The target is a polymerase beta nucleotidyltransferase domain-containing protein from Eubacteriales.

Target sequence: MIFDNKALDFGFIRERLKTLPLSLEPFNQQISAVILFGSLVMGKETPLSDVDLAILYRRNLDNDELARVHSHVYGIITDLLETDDIDLINLNTAPLSMKYGAIKQSKILLLNNRKEYIDFWEQTVKQYLDFKPLLDECNKTLLETLAGRAVHG

Starting nanobody (VHH) sequence, numbered sequentially along the chain: EVQLVESGGGVVQPGGSLRLSCAASGFAISDASMYWYRQAAGIERELIASILRRGSTSYADSVKGRFTISRDNSENTMYLQMNSLRAEDTGLYYCVKVAFLIDEEGNVTLELHWGQGTLVTVSS

Modelled complex:
């Protein structure tokens, strides 16, 4: 009986996620998009993996309403998936690295506002690409220095 | 097939001007986010300018006020107008398309498409 422990039944999870748009219908005016990301999308899930979800909310929500809607949506998703082993990221307030990690390889579960979603990933990718090549080069040089290799060409 | 071909590079004196072109094929340039990168010898590639799908532009501080990114959708070509060139602007200039691939199941994968580059040399 796998549902009596912390291990998730990811086949069940994937089937229930197909009906997520129906479960979130009351919030269609507040939610721009819901995406699945992380190990489940990459096919790297383990029995201890959480279900990684991210939500982009409409721009017209103030912070108090956003927080209330986010809490309600969390409850609906835990009921839908019959587990609280989920991580539900608010993309409107997430750090850049988390935004990029969520969108770079993902599955769209709900898309109510295509324009806001595309604008969001454009801005996120632009900001990340401006920062990432510099970070990658610094890390590469540091690792090569620590390994005793000096690269001059 | 997505292809990006840069042109317009060359040798110029400090203070001079060049206009780079990036001819695109395999997609409509108006539907993509487009970028100019440059690479000086021994340095990581630097993002210098961007033009987003809806026309919003941005620039690195090192080129702001001197460089202008633009596009001509009818020619499917992006441009970089470079004025008041300096020695530190010397490098290989690339255009880049950023795209998301979405399959029938809603899976999204980020792709970057790079051109071959065009060389700009600023020397006295």

All structures and binding effects described here come from computation rather than measurement.

## Step 1: binder position 53

Carrying p.Arg53Tyr, the modelled complex appears far less stable than with the starting design, which remains the template for further edits. In CDR2, Arg53 lies against target Ile118 and forms salt bridges with target Asp119 and Glu122. Tyrosine has no charge to offer this acidic patch, a likely cause of the loss, although the variant cannot be placed reliably.

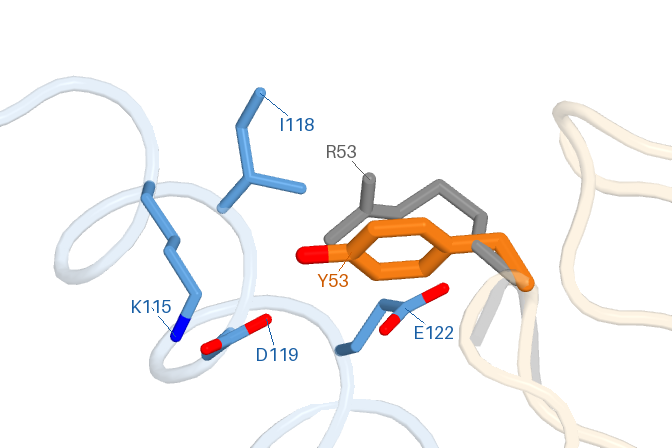
The p.Arg53Tyr variant is laid onto the template's pose, with the old side chain gray, the new one orange, and target Lys115, Ile118, Asp119 and Glu122 blue. The close-ups each come from a single predicted structure, whose polar contacts are dashed; a bond that most other predictions lack is treated as absent in the text.

## Step 2: binder position 52

In the p.Leu52Tyr variant, the predicted interaction with the target is greatly weakened. The template's Leu52, also in CDR2, rests against target Glu122. An aromatic ring may be too bulky here, but there is no dependable model of the new complex to confirm it. Leucine stays.

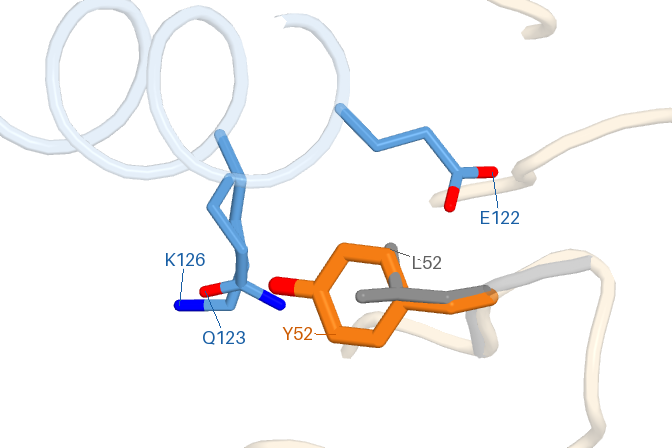
The p.Leu52Tyr variant is overlaid on the template's pose beside target Glu122, Gln123 and Lys126.

## Step 3: binder position 107

Here's the takeaway for p.Asn107Tyr: predicted binding improves. Asn107 in CDR3 only grazes target Ser106 and Lys107, whereas tyrosine packs against target Val41 and Lys107. Its ring plausibly suits the valine and the hydrocarbon stem of the lysine. Elsewhere, binder Tyr35 gains contact with target Leu129, and binder Leu52 with target Lys126. This variant becomes the template.

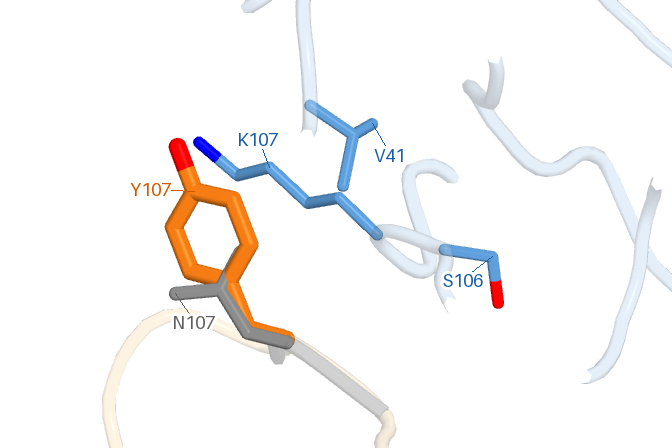
The p.Asn107Tyr edit is shown with target Val41, Ser106 and Lys107.

## Step 4: binder positions 52, 53 and 98

As far as predicted binding goes, combining p.Leu52Arg, p.Arg53Tyr and p.Val98Pro is highly detrimental. In the template, Leu52 and Arg53 together cover target Ile118, Glu122 and Lys126, while Val98 in CDR3 meets target Trp121 and Val125. The variant has no trustworthy placement. Since p.Arg53Tyr is costly alone, the result says little about the other two edits, and none is kept.

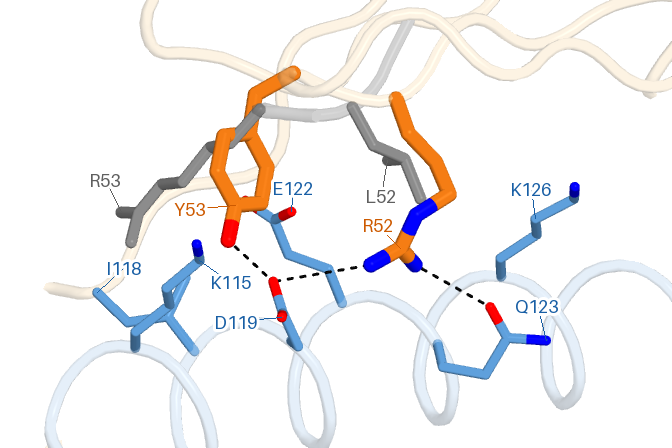
The p.Leu52Arg and p.Arg53Tyr edits appear near target Ile118, Asp119, Glu122 and Lys126.

## Step 5: binder positions 58, 107 and 110

The computed binding outcome for p.Ser58Lys, p.Tyr107Gln and p.Leu110Val, compared with the template, is a large loss. Binder Ser58 in CDR2 brushes target Lys126, so lysine could bring like charges together. Glutamine removes the ring gained in step 3. Valine shortens Leu110 in CDR3, which sits against target Tyr100, Lys104, Trp121 and Val125. Any of these could matter, but the new contacts are too uncertain to read. The template stands.

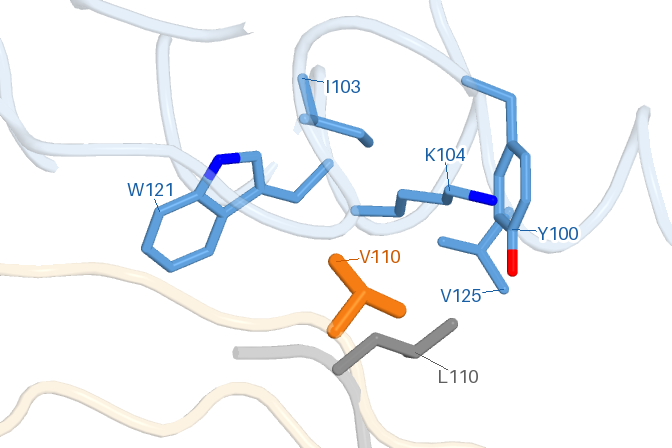
The p.Leu110Val edit is drawn among target Tyr100, Ile103, Lys104, Trp121 and Val125.

## Step 6: binder positions 102, 109 and 110

Carrying p.Ile102Val, p.Thr109Val and p.Leu110Gln, the complex is predicted to be much less stable than the template's. Of these CDR3 residues, Ile102 and Thr109 make only glancing contact, while Leu110 occupies a largely hydrophobic site. A polar amide there is the natural suspect, though that edit is not isolated and the variant's position on the target is unresolved. All three are dropped.

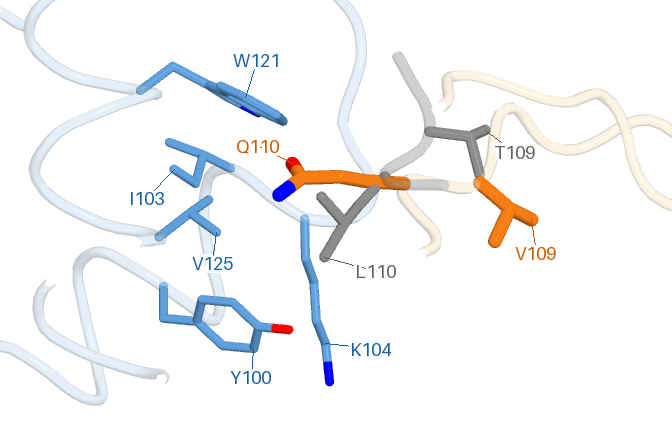
The p.Leu110Gln and p.Thr109Val edits are laid onto the template's pose near target Tyr100, Lys104, Trp121 and Val125.

## Step 7: binder positions 106, 107 and 108

In the variant with p.Gly106Leu, p.Tyr107Asn and p.Val108Ala, the modelled interaction is weakened. Binder positions 106 and 108 keep their backbone hydrogen bonds to target Ile108 and Ser106, respectively, and both new side chains touch target Ile108. Binder Glu105 also gains a hydrogen bond to target Lys107. However, asparagine gives up the tyrosine's packing against target Val41 and Lys107, which step 3 suggests contributes to the decline. The template is unchanged.

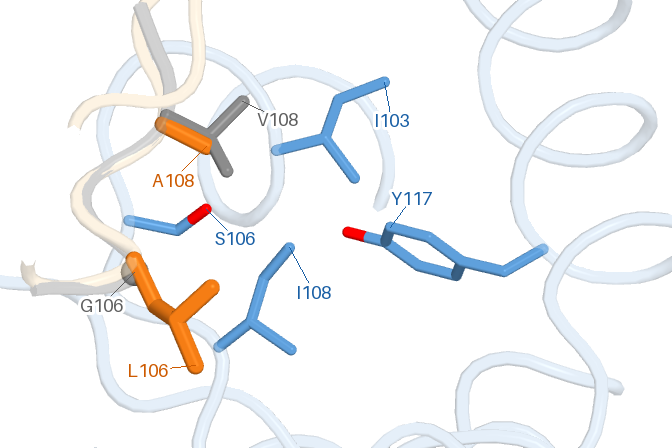
The p.Val108Ala and p.Gly106Leu edits are shown with target Ile103, Ser106, Ile108 and Tyr117.

## Step 8: binder position 100

The takeaway for p.Phe100Pro is that predicted binding improves greatly. Phe100 in CDR3 contacts target Tyr117, Ile118 and Trp121, and proline keeps only the tryptophan. Yet binder Arg53 regains salt bridges to target Asp119 and Glu122, absent in the current template, and binder Ile102 settles against target Ile108. The compact, rigid residue may shape the loop so that its neighbours fit better. Pro100 enters the template.

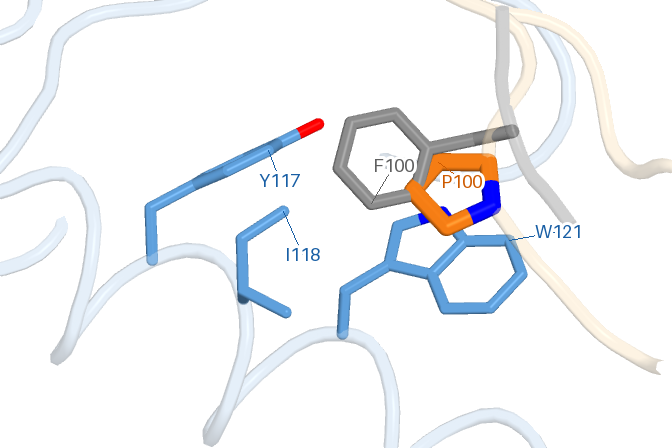
The p.Phe100Pro edit appears beside target Tyr117, Ile118 and Trp121.

## Step 9: binder positions 50, 58 and 100

For binding the target, the set p.Ser50Glu, p.Ser58Asp and p.Pro100Trp is predicted to be strongly detrimental. Both CDR2 serines scarcely reach target Lys126, and both acidic replacements form salt bridges with it. The new tryptophan still meets target Trp121, and binder Tyr37 gains contacts with target Leu129 and Asp130.

In exchange, binder Ser33 loses its hydrogen bond to target Glu122, and binder Leu47 and Arg53 leave target Leu129 and Ile118, respectively. Renewed bulk at binder position 100 may be to blame, but the edits cannot be separated. None is adopted.

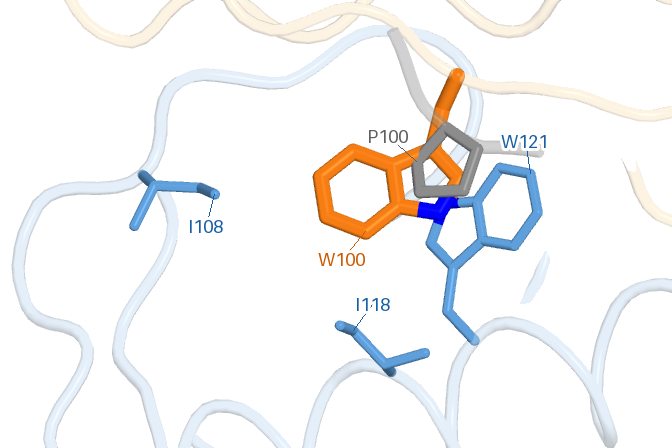
The p.Pro100Trp edit is drawn with target Ile108, Ile118 and Trp121.

## Step 10: binder positions 33, 106 and 110

Against the template, the expected binding outcome for p.Ser33Glu, p.Gly106Arg and p.Leu110Val is a loss. Ser33 in CDR1 hydrogen-bonds to target Glu122, whereas glutamate puts a like charge beside it. Binder Arg106 keeps the backbone bond to target Ile108 and adds packing there, while binder Val110 exchanges contact with target Val125 for Lys104. Charge repulsion is a plausible contributor, and the edits are set aside.

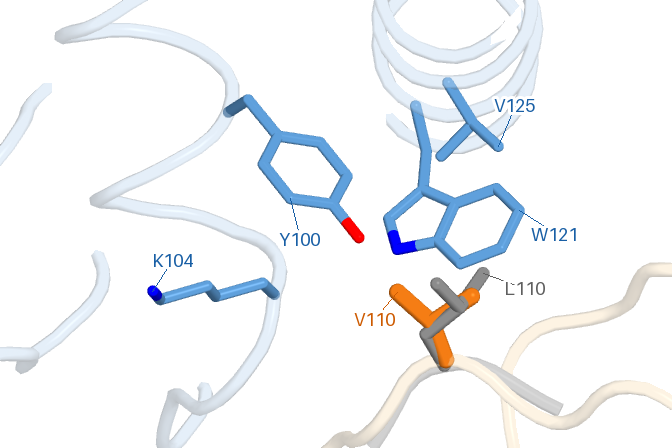
The p.Leu110Val edit is shown against target Tyr100, Lys104, Trp121 and Val125.

## Step 11: binder position 110

Carrying p.Leu110Pro, the modelled complex appears about as stable as the template's. Proline, which has no amide hydrogen, loses the backbone bond to target Lys104. It also leaves target Tyr100 and Val125, but keeps Trp121 and reaches Leu142. Binder Leu47 parts from target Asp130. The new hydrophobic contact may compensate, though the contacts do not fully explain the tolerance. The template keeps leucine.

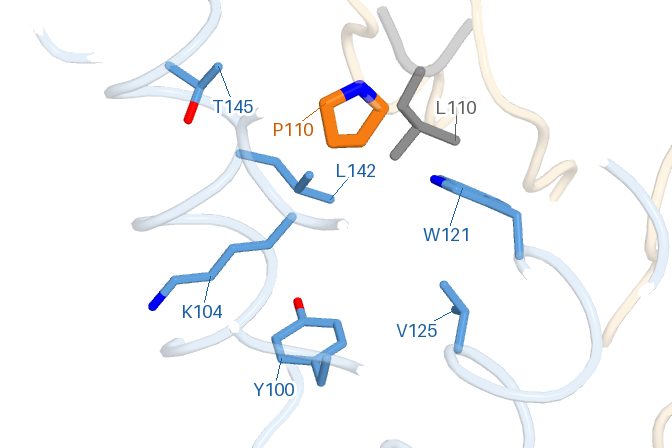
The p.Leu110Pro edit appears with target Tyr100, Lys104, Trp121, Val125 and Leu142.

## Step 12: binder position 33

In the p.Ser33His variant, the computed interaction is severely weakened. Where serine bonds to target Glu122, histidine engages target Lys126 and Leu129, and the binder shifts. Binder Asp31 and Arg53 find new salt bridges, but binder Tyr35 loses its packing against target Lys126 and Leu129, and binder Leu47 also leaves that leucine. The original arrangement seems to lack room for a ring here, and the edit is not retained.

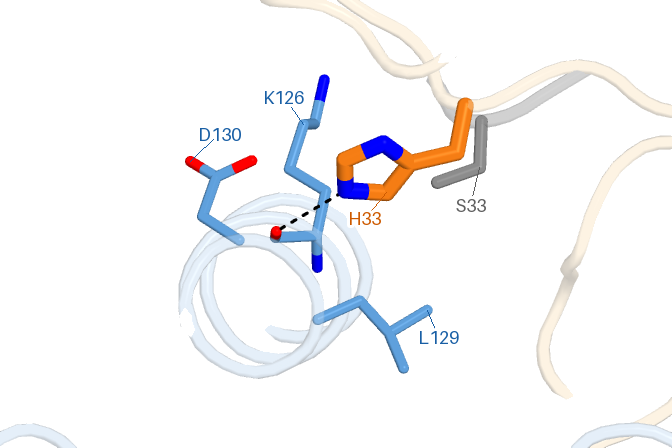
For p.Ser33His, the old binder is laid onto the new pose beside target Lys126, Leu129 and Asp130.

## Step 13: binder positions 33, 98 and 110

Here's the takeaway for p.Ser33Gly, p.Val98Ile and p.Leu110Ile: predicted binding improves. Binder Gly33 holds target Glu122 through a backbone hydrogen bond, and binder Ile98 meets target Trp121 as valine does. Binder Ile110 packs against target Tyr100, Lys104 and Trp121, giving up leucine's contact with Val125 and its backbone bond to Lys104. A subtly better fit may be responsible, but no single edit can take the credit. All three join the template.

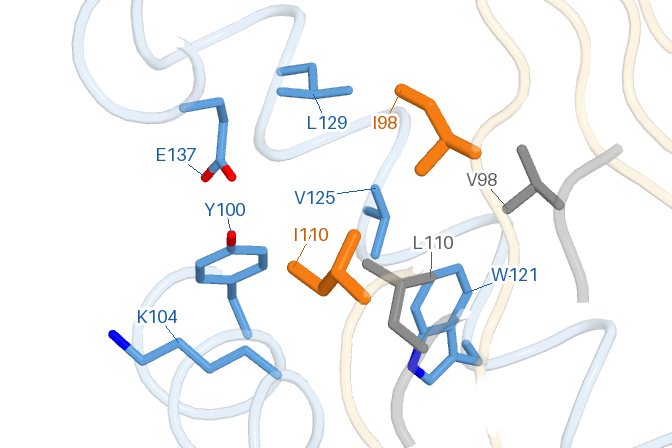
The p.Leu110Ile and p.Val98Ile edits are drawn among target Tyr100, Lys104, Trp121 and Val125.

## Step 14: binder positions 35, 101 and 106

As far as modelled binding goes, p.Tyr35Lys with p.Leu101Gly and p.Gly106Tyr is very detrimental. In CDR1, Lys35 keeps contact with target Leu129 and forms a salt bridge with target Asp130, but lacks tyrosine's packing against target Lys126. In CDR3, Gly101 loses leucine's contact with target Val151, while Tyr106 keeps the backbone bond to target Ile108 and leans against it. Binder Leu47 leaves target Leu129. Lost packing and a looser loop may outweigh the additions, and the template stays as it is.

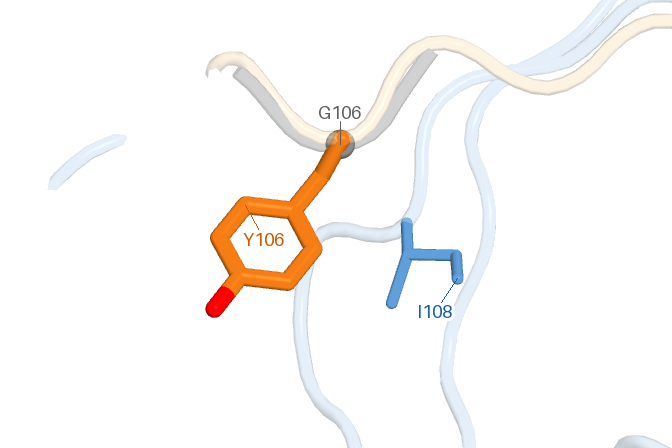
The p.Gly106Tyr edit is shown next to target Ile108.

## Step 15: binder position 100

The predicted binding outcome for p.Pro100Tyr, relative to the template, is a heavy loss. Tyrosine retains proline's contact with target Trp121 and adds target Ile118, so the contacts alone do not explain it. Read alongside phenylalanine in step 8 and, less cleanly, tryptophan in step 9, it suggests that loop shape matters more here than aromatic surface. Proline stays.

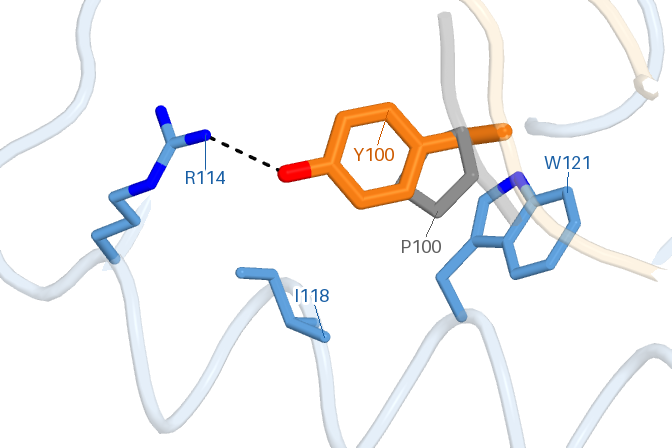
The p.Pro100Tyr edit appears near target Arg114, Ile118 and Trp121.

## Step 16: binder position 108

Carrying p.Val108Arg, the complex is expected to be far less stable than the template's. Binder Val108 bonds backbone to backbone with target Ser106 and rests on target Ile108. Arginine keeps the bond but loses the packing, and the binder moves. Binder Ile102 and Gly106 also lose their hold on target Ile108. A long, charged side chain probably disrupts the pairing with this target strand. Valine is retained.

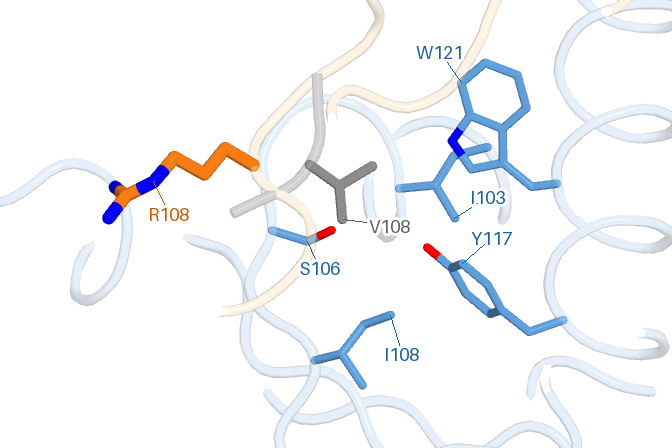
The p.Val108Arg edit is drawn with target Ile103, Ser106, Ile108, Tyr117 and Trp121.

## Step 17: binder position 53

With p.Arg53Tyr on the current template, the predicted interaction is weakened. Unlike in step 1, the new contacts can be read. Tyrosine preserves packing against target Ile118 and the backbone hydrogen bond to target Glu122, but loses the salt bridges to Asp119 and Glu122. Binder Leu47 also slips from target Leu129. This supports the inference that arginine's charge matters, and the template keeps it.

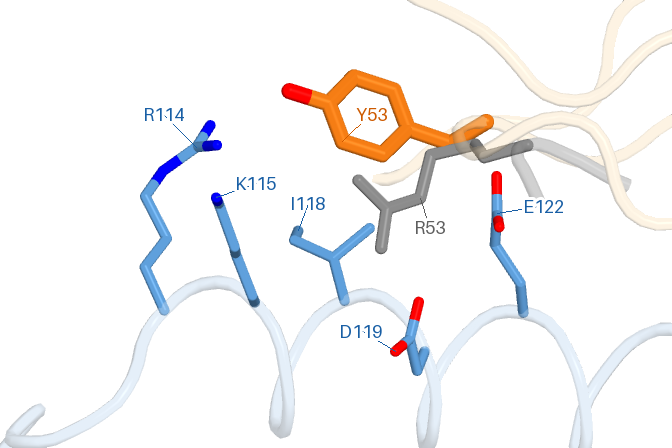
The p.Arg53Tyr edit is shown beside target Lys115, Ile118, Asp119 and Glu122.

## Step 18: binder position 35

The takeaway for p.Tyr35Gln is that computed binding deteriorates sharply. Tyrosine spans target Lys126 and Leu129, whereas glutamine only skims the leucine. The binder shifts, and its Ser58 loses a hydrogen bond to target Lys126. The broad ring likely braces this side of the interface in a way a flexible polar chain cannot. The edit is not carried forward.

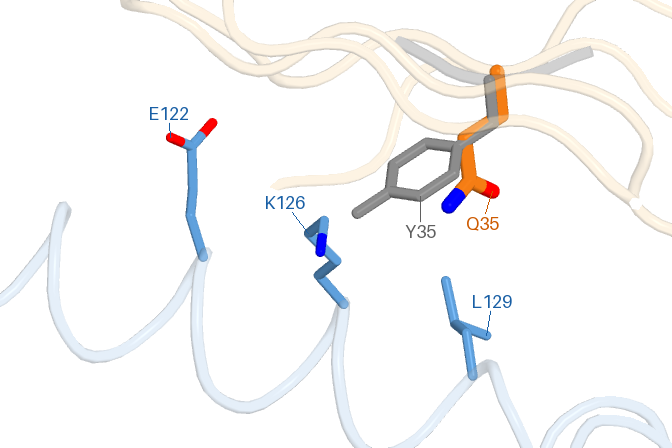
The p.Tyr35Gln edit appears with target Glu122, Lys126 and Leu129.

## The resulting design and the target's preferences

The best design in the series is the template from step 13, predicted to bind far better than the start. It carries p.Ser33Gly, p.Val98Ile, p.Phe100Pro, p.Asn107Tyr and p.Leu110Ile, and its interface is modelled with confidence.

Final sequence: EVQLVESGGGVVQPGGSLRLSCAASGFAISDAGMYWYRQAAGIERELIASILRRGSTSYADSVKGRFTISRDNSENTMYLQMNSLRAEDTGLYYCVKIAPLIDEEGYVTIELHWGQGTLVTVSS

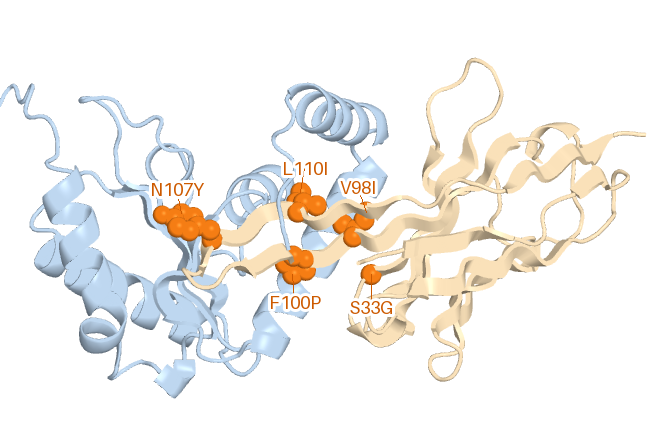
The whole final complex shows the target in pale blue and the binder in pale orange, with side chains that differ from the start as orange spheres.

Along the target's helical stretch from Ile118 to Leu129, the predictions favor positive charge facing Asp119 and Glu122. Binder Arg53 bridges both, and binder Arg54, never varied, also pairs with Asp119. Nearby, they favor leucine at binder position 52, a small residue such as glycine or serine at 33, and tyrosine at 35 to cover target Lys126 and Leu129.

Around target Trp121, they favor proline at binder position 100 and nonpolar side chains at 98 and 110. The best design has isoleucine at both, while leucine and proline perform comparably to each other at 110. Along the target strand from Ser106 to Ile108, they favor backbone pairing through binder Gly106 and Val108, with binder Tyr107 reaching target Val41 and Lys107.

Single edits to the binder argue against aromatic residues at 100, tyrosine at 52 or 53, histidine at 33, glutamine at 35 and arginine at 108. Combined edits suggest, less firmly, avoiding an acid at 33 or a polar residue at 110. Several poorly ranked variants gain salt bridges while losing established packing, so the predictions favor preserving that packing over adding charge pairs.